# Reshaping a minibinder against a Pseudonocardia ASCH domain protein

The surface to keep in mind is a strand with an adjoining turn, next to a stretch of helix and loop, on an ASCH domain-containing protein from Pseudonocardia. A 63-residue minibinder with three helices covered this patch. All structures and changes in binding described here were computed, and none was measured.

Target: MSLDWASVLDRYRGGRTVRPLVGSSTLRVEVDGDALVVTQRLWRAEVTRSELQVALDLLGDRGAQVGAVGFSEELRRHYSGGPQVQPTCSRTPNLSAVVLVDLGHLRV

Starting binder: MSREEIKRAAESLLAEVQRMLKERGEYMSEEAYRILYRIVVRNPSLSLEEVLRIYNQIVDRDV

Co-folded model of the target and the binder:
Amino acid sequence: MSLDWASVLDRYRGGRTVRPLVGSSTLRVEVDGDALVVTQRLWRAEVTRSELQVALDLLGDRGAQVGAVGFSEELRRHYSGGPQVQPTCSRTPNLSAVVLVDLGHLRV
Amino acid sequence: MSREEIKRAAESLLAEVQRMLKERGEYMSEEAYRILYRIVVRNPSLSLEEVLRIYNQIVDRDV
Repeated sequence: MSLDWASVLDRYRGGRTVRPLVGSSTLRVEVDGDALVVTQRLWRAEVTRSELQVALDLLGDRGAQVGAVGFSEELRRHYSGGPQVQPTCSRTPNLSAVVLVDLGHLRV
Repeated sequence: MSREEIKRAAESLLAEVQRMLKERGEYMSEEAYRILYRIVVRNPSLSLEEVLRIYNQIVDRDV
């Protein structure tokens, strides 16, 4: 299943506040070129079209039997490929899941 | 080590942290940088891996 990237860009073009998977903070999602930028008080991070497509493909292979937190952990394993070191693990798995929830592909 | 040498080492170490984060599409805020800077100058023996771990602990407290 291919992401409808034009719809993704339309949704986030003016910026959009979204909820994290865990906790009560707020995240801001905006478009920057061919990527989404997620901003929080202490950091900002990019999620590319290809990263979201990888997440969507993995979700399709697994089915919707895990919640969003569990799915983000599956993604973390996929992106790491090897040793799971917290300092080297990007926010891409978490943020991909956040965006997929907001797009309606993944349930909390 | 002199105070100036400690400060230069801290700046160099944080520049490395910023480069590693940038390769993964992440940028720390000015506030996060200042917090890490204070920790690194107070603990000049910290390795890059240890500083990255501290960074993640700090930023994950607010998410």

At the start, the binder's first loop ran along the target strand, pairing backbones with target L42, R44 and E46. Binder E31 and D62 formed salt bridges with target R41, while E26 and D60 did so with target R91. Each round mutated the best binder so far, which we'll call the parent sequence.

## Round 1: E26K/Y27E/D62S

E26K/Y27E/D62S was predicted to weaken binding greatly, and no reliable complex emerged. These loop mutations removed the acids facing target R91 and R41, along with the ring resting against target R44. Lysine near R91 may have added repulsion, but the three effects could not be separated.

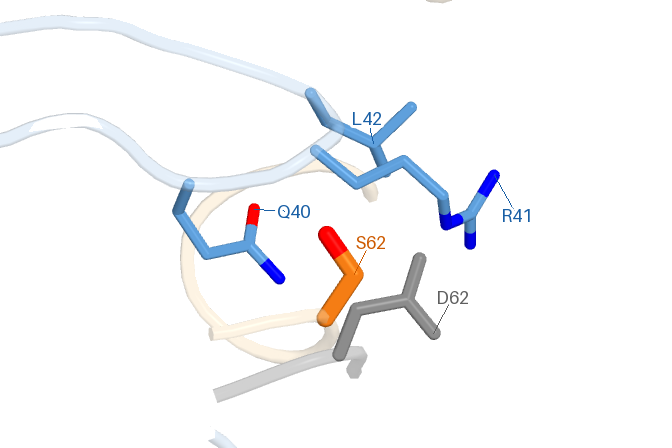
D62S overlaid on the earlier pose near target Q40, R41 and L42, with the old side chain gray, the new one orange and target residues blue. Only one of the repeated predictions is pictured each time, with dashes for its possible hydrogen bonds; the description keeps to bonds found in a majority of the models.

## Round 2: M28S/R53K/V63Y

With M28S/R53K/V63Y, the binder was far less likely to bind, by the model, and could not be placed with confidence. Loop residues M28 and V63 and third-helix R53 had only grazed the target, so their contacts did not explain the loss.

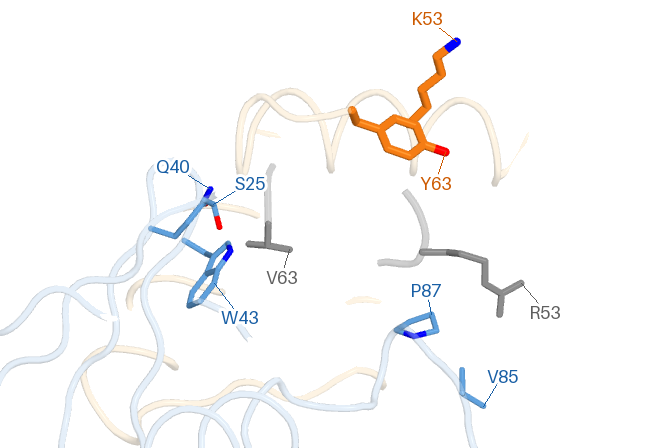
V63Y and R53K overlaid on the earlier pose, with target S25, Q40, W43, V85 and P87.

## Round 3: R24S/G25L/V59I

R24S/G25L/V59I brought a large predicted weakening. At the end of the first helix, serine lost arginine's hydrogen bond to the target T88 backbone. L25 kept the backbone pairing with target E46, but third-helix I59 lost contact with target W43. Either loss could have mattered.

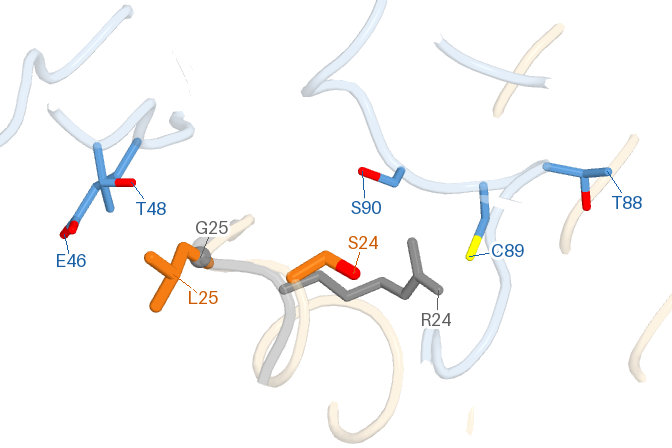
R24S and G25L beside target E46, T48, T88, C89 and S90.

## Round 4: E31Q/I58M

E31Q/I58M made binding less likely, by the model. In the second helix, glutamine still lay against target L42 but had no charge to pair with R41. Position 58 brushed L42 as before, while binder R24 let go of target T88. The missing salt bridge was a plausible cause.

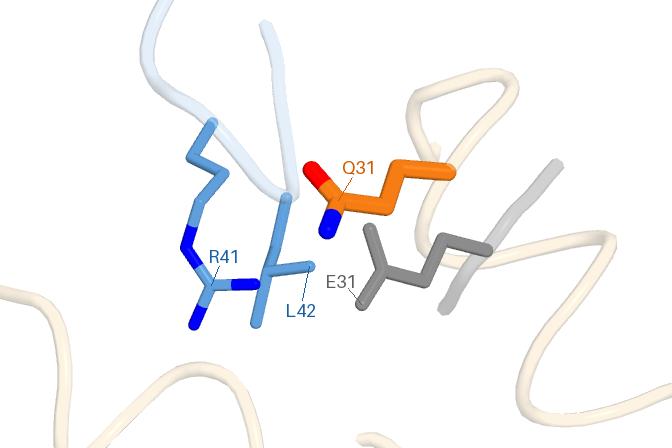
E31Q beside target R41 and L42.

## Round 5: D60K

D60K left predicted binding essentially unchanged, and the parent sequence stayed. This third-helix position lost its salt bridge to target R91 and made no lasting contact instead. That bridge was apparently dispensable here, perhaps because binder E26 also paired with R91.

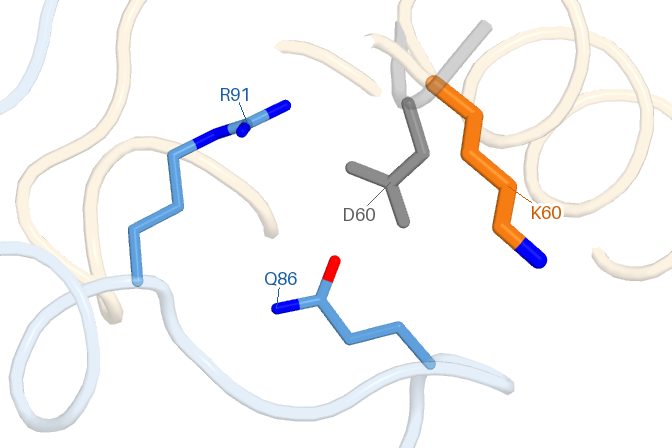
D60K with target Q86 and R91.

## Round 6: E49L

E49L was predicted to strengthen binding and became the parent sequence. Near the start of the third helix, glutamate had skimmed target P87; leucine lightly reached both P87 and T88. Binder R24 also gained hydrogen bonds to the backbone of target P87 and C89. A nonpolar side chain probably suited the proline's surroundings and helped that stretch settle.

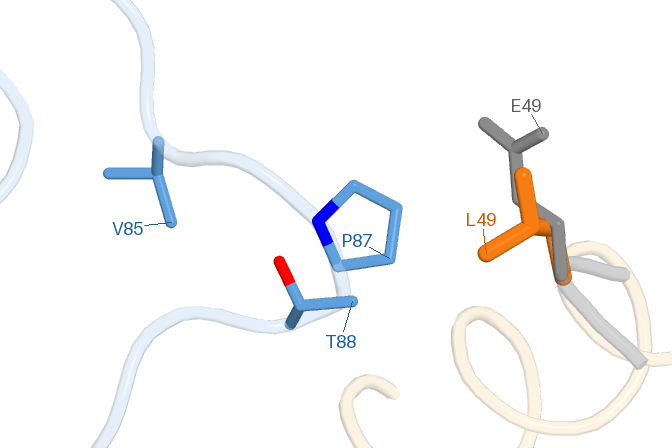
E49L near target V85, P87 and T88.

## Round 7: A32M/V59A

A32M/V59A was about as likely to bind as the parent sequence, by the model, and was not kept. Second-helix M32 met target L42 just as alanine had. A59 gave up L42 but hydrogen-bonded to target W43 through its backbone, and the binder's tail gained contacts, all without net benefit.

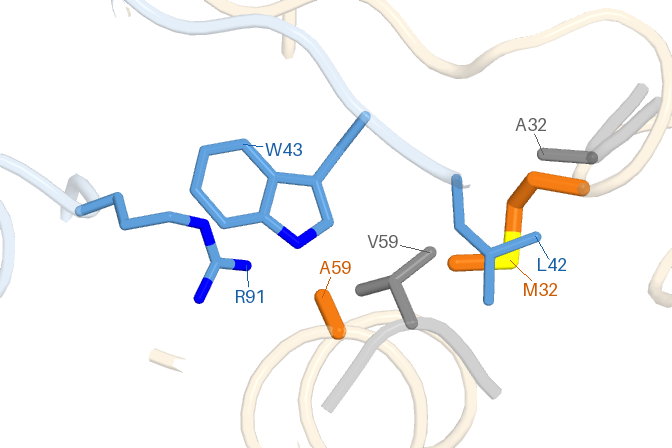
V59A and A32M with target L42, W43 and R91.

## Round 8: R24N/Y37L/D62G

For R24N/Y37L/D62G, predicted binding was much weaker. The binder adopted a different pose, with N24 at target Q40 and L42, away from arginine's partners P87 and C89. G62 lost the salt bridge to target R41, and position 37 stayed off the interface. Losing the arginine anchor may have allowed the move.

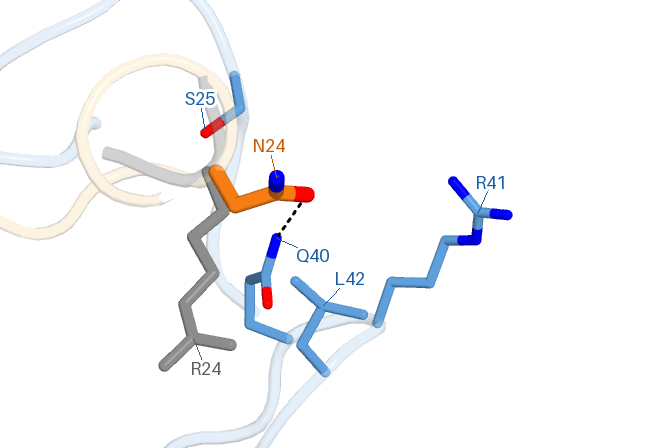
R24N, with the old binder overlaid on the new pose, near target S25, Q40, R41 and L42.

## Round 9: R24D

R24D alone made the binder far less likely to bind, by the model, and left no dependable pose. Arginine had donated hydrogen bonds to the backbone of target P87 and C89. Short, negative aspartate could not do that, which evidently outweighed any relief of repulsion from nearby target R91.

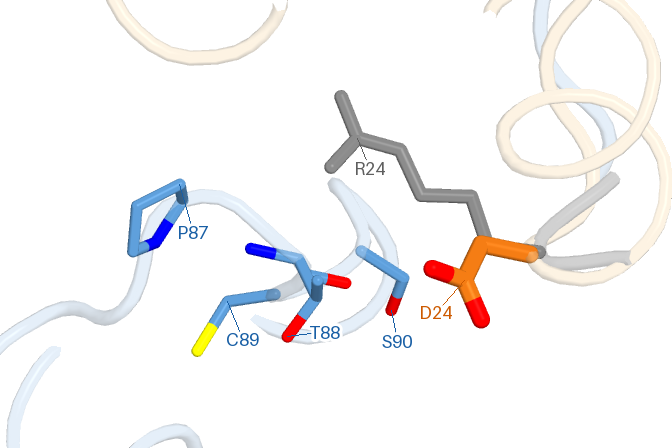
R24D overlaid on the earlier pose, with target P87, T88, C89 and S90.

## Round 10: E31Q/L52A

E31Q/L52A was predicted to weaken binding sharply. Q31 traded the salt bridge with target R41 for a neutral hydrogen bond, while third-helix A52 kept target P87 but lost T88. E31Q had now appeared in two weaker variants, suggesting that its charge mattered, though it was never changed alone.

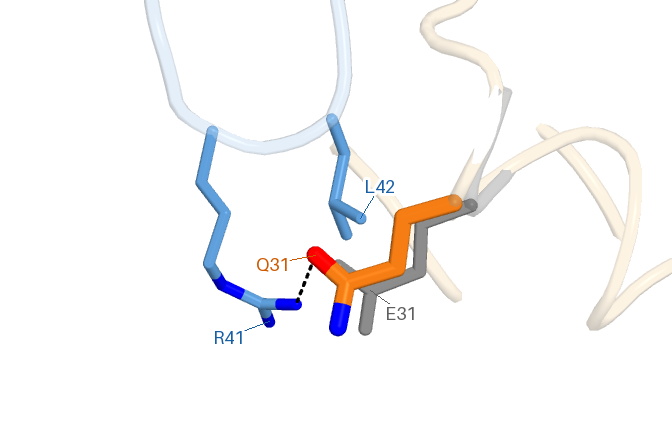
E31Q next to target R41 and L42.

## Round 11: E26Y/D62W

E26Y/D62W left binding far less likely, by the model, with no trustworthy placement. Bulky aromatics replaced the loop acids paired with target R91 and R41. E26 had also nestled against target W43 and A45, so crowding may have compounded the loss of charge.

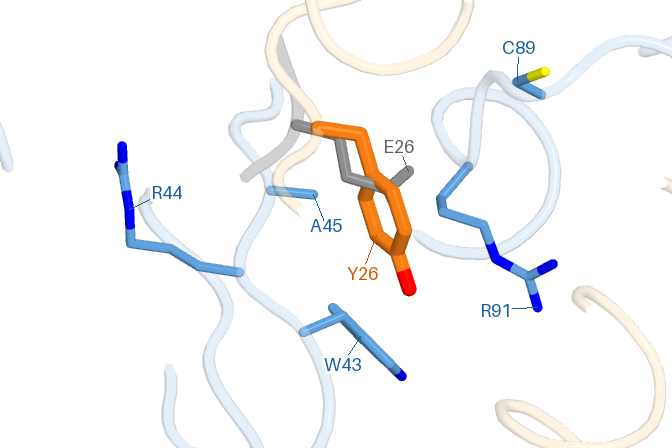
E26Y with target W43, R44, A45, C89 and R91.

## Round 12: M20A/V59A/D62G

M20A/V59A/D62G was predicted to strengthen binding, and all three mutations were carried forward. First-helix A20 lost a faint contact with target T88, and A59 again made a backbone hydrogen bond to target W43. G62 surrendered the R41 salt bridge, showing that it was not essential. Smaller side chains may have allowed a closer fit, but no single mutation could take the credit.

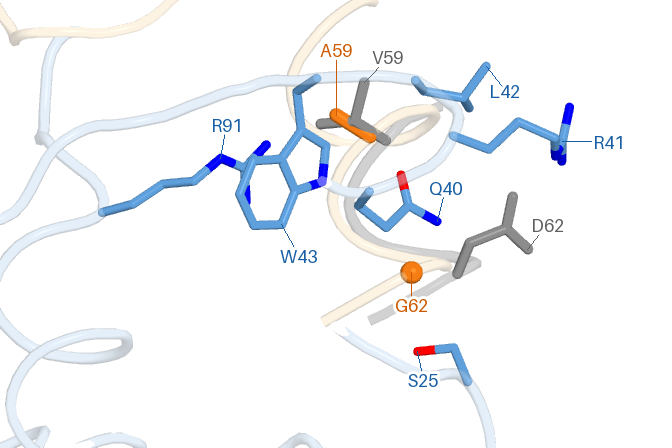
V59A and D62G among target S25, Q40, R41, L42, W43 and R91.

## Round 13: L49K

L49K was less likely to bind, by the model. Leucine had rested against target P87, whereas lysine made no stable contact, and binder R24 and N56 both lost hydrogen bonds to the P87 backbone. Nonpolar contact here seemed to support the polar contacts nearby.

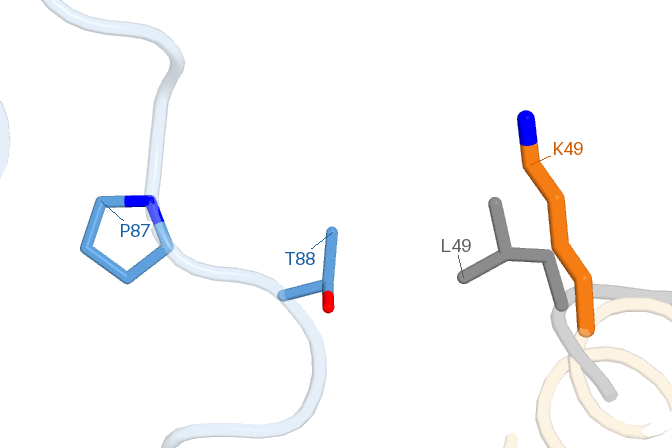
L49K near target P87 and T88.

## Round 14: R24F/Y27R

A large predicted weakening followed R24F/Y27R. Phenylalanine still touched target S90 but could not supply arginine's hydrogen bonds. R27 preserved the backbone pairing with target R44 while placing two positive charges side by side. Both changes plausibly hurt.

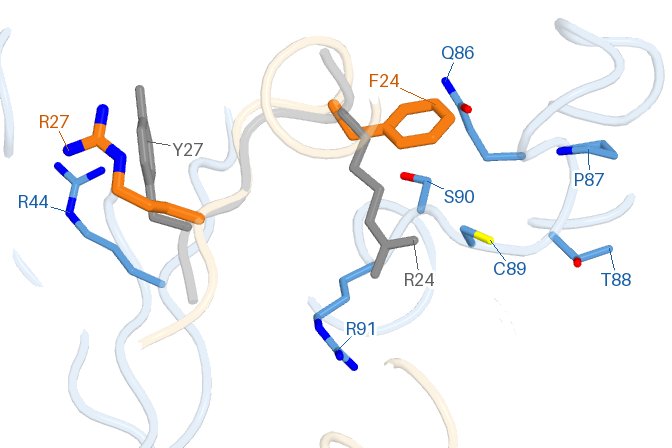
R24F and Y27R with target R44 and the stretch from Q86 to R91.

## Round 15: S12E/K22A/L49E

S12E/K22A/L49E was far less likely to bind, by the model. First-helix positions 12 and 22 had no lasting target contact before or after. Restoring E49 cost the same P87 contacts as lysine had, consistent with a preference for leucine over either charge, though the other mutations may have deepened the loss.

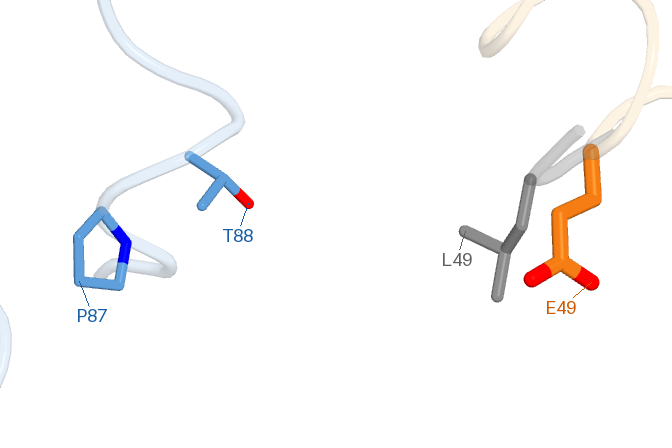
L49E near target P87 and T88.

## Round 16: R24E/L52Y/A59G

R24E/L52Y/A59G was predicted to weaken binding substantially. E24 lost the hydrogen bonds to target P87 and C89, and G59 kept its backbone bond to target W43 but had no side chain to lay against it. Y52 reached target C89, without making up the difference.

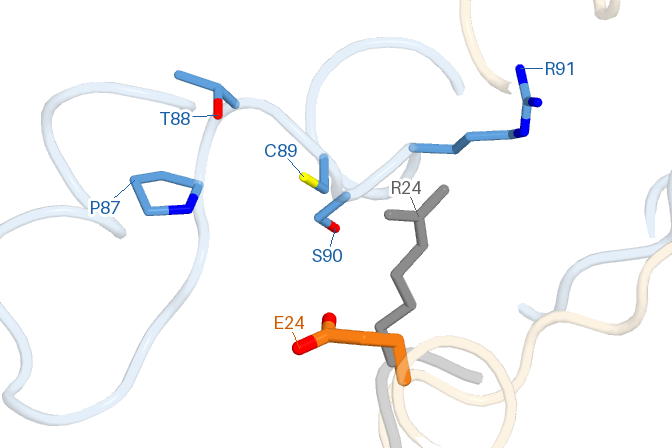
R24E beside target P87, T88, C89, S90 and R91.

## Round 17: A32M/L52A

A32M/L52A was more likely to bind, by the model, and became the parent sequence. M32 stayed on target L42, and A52 settled against T88 as the pose shifted. Binder A20 met target Q86, binder L21 met C89, and R24 exchanged its backbone bonds for a salt bridge with target E51. Each mutation had appeared earlier without a gain, so the benefit probably depended on their pairing or on the changed background.

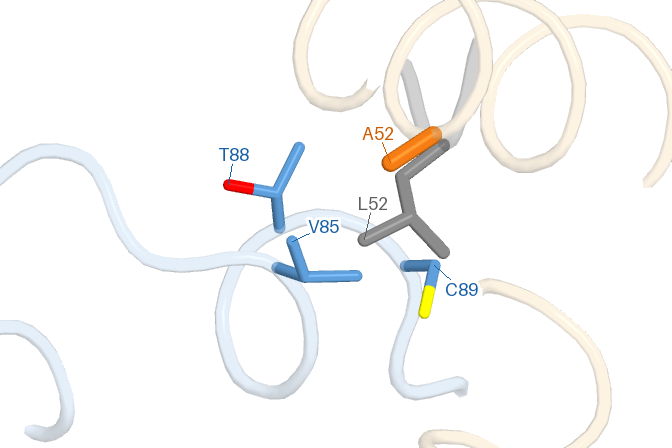
L52A, with the old binder overlaid on the new pose, near target V85, T88 and C89.

## Round 18: L21E

L21E was predicted to weaken binding greatly. The first-helix leucine had covered target C89, and glutamate lost that contact. Binder R24 also parted from target E51 and T92. A charge probably suited the nonpolar cysteine poorly, unsettling the neighbouring contacts.

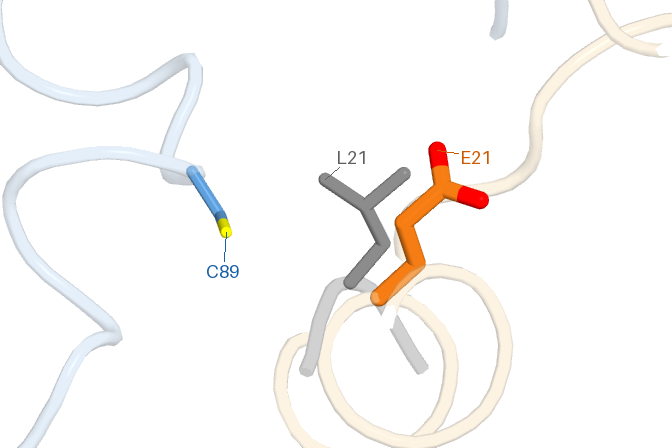
L21E beside target C89.

## Round 19: Y55F/G62A

Y55F/G62A made binding less likely, by the model. Third-helix F55 kept target C89 and reached R91, while A62 swapped backbone bonds to target Q40 and R41 for one to S25. Binder N56 lost its backbone bond to R91. Either the missing hydroxyl or the added methyl could have been responsible.

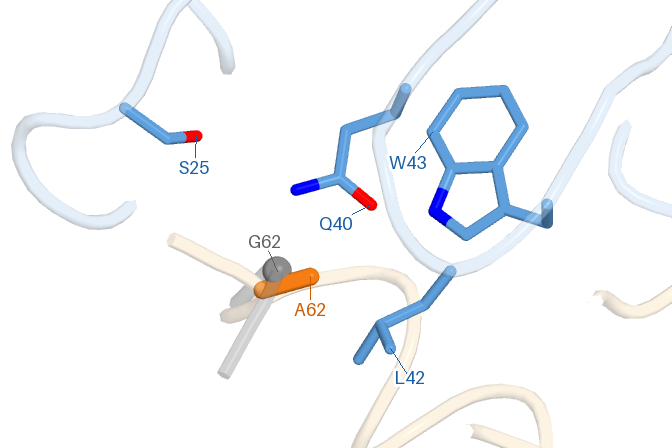
G62A with target S25, Q40, L42 and W43.

## The resulting design

The best design came from round 17 and carried M20A/A32M/E49L/L52A/V59A/D62G. It was far more likely to bind than the starting binder, by the model, and its interface was predicted with confidence.

Final binder: MSREEIKRAAESLLAEVQRALKERGEYMSEEMYRILYRIVVRNPSLSLLEVARIYNQIADRGV

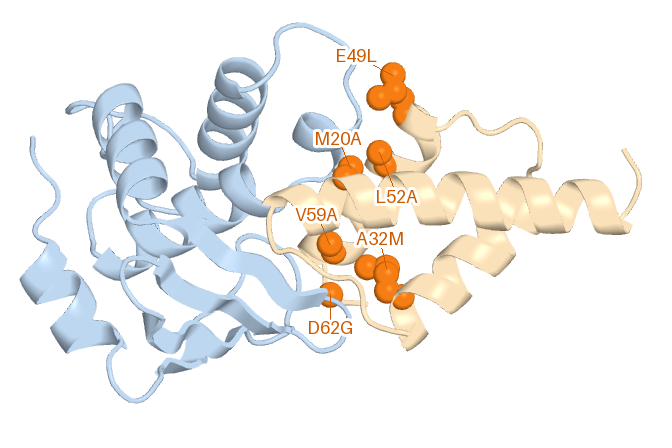
The whole final complex, with the target pale blue, the binder pale orange and side chains that differ from the start as orange spheres.

## What this target wants

Along the target's strand and turn, the predictions favored backbone pairing from binder Y27 and S29, with acids at 31 and 26 facing target R41 and R91. Evidence for those acids came only from combined mutations, and the salt bridges at 60 and 62 were dispensable where tested.

On the helical side, they favored leucine at binder 21 against target C89, leucine at 49 against target P83 to V85, and arginine at 24, which ended up reaching target E51 and T92. Small residues at binder 20, 52, 59 and 62, with methionine at 32 against target L42, worked in combination.

Above all, the predictions argued against putting a charge at binder 21 or 49, or replacing R24: every variant without that arginine was expected to bind far more weakly.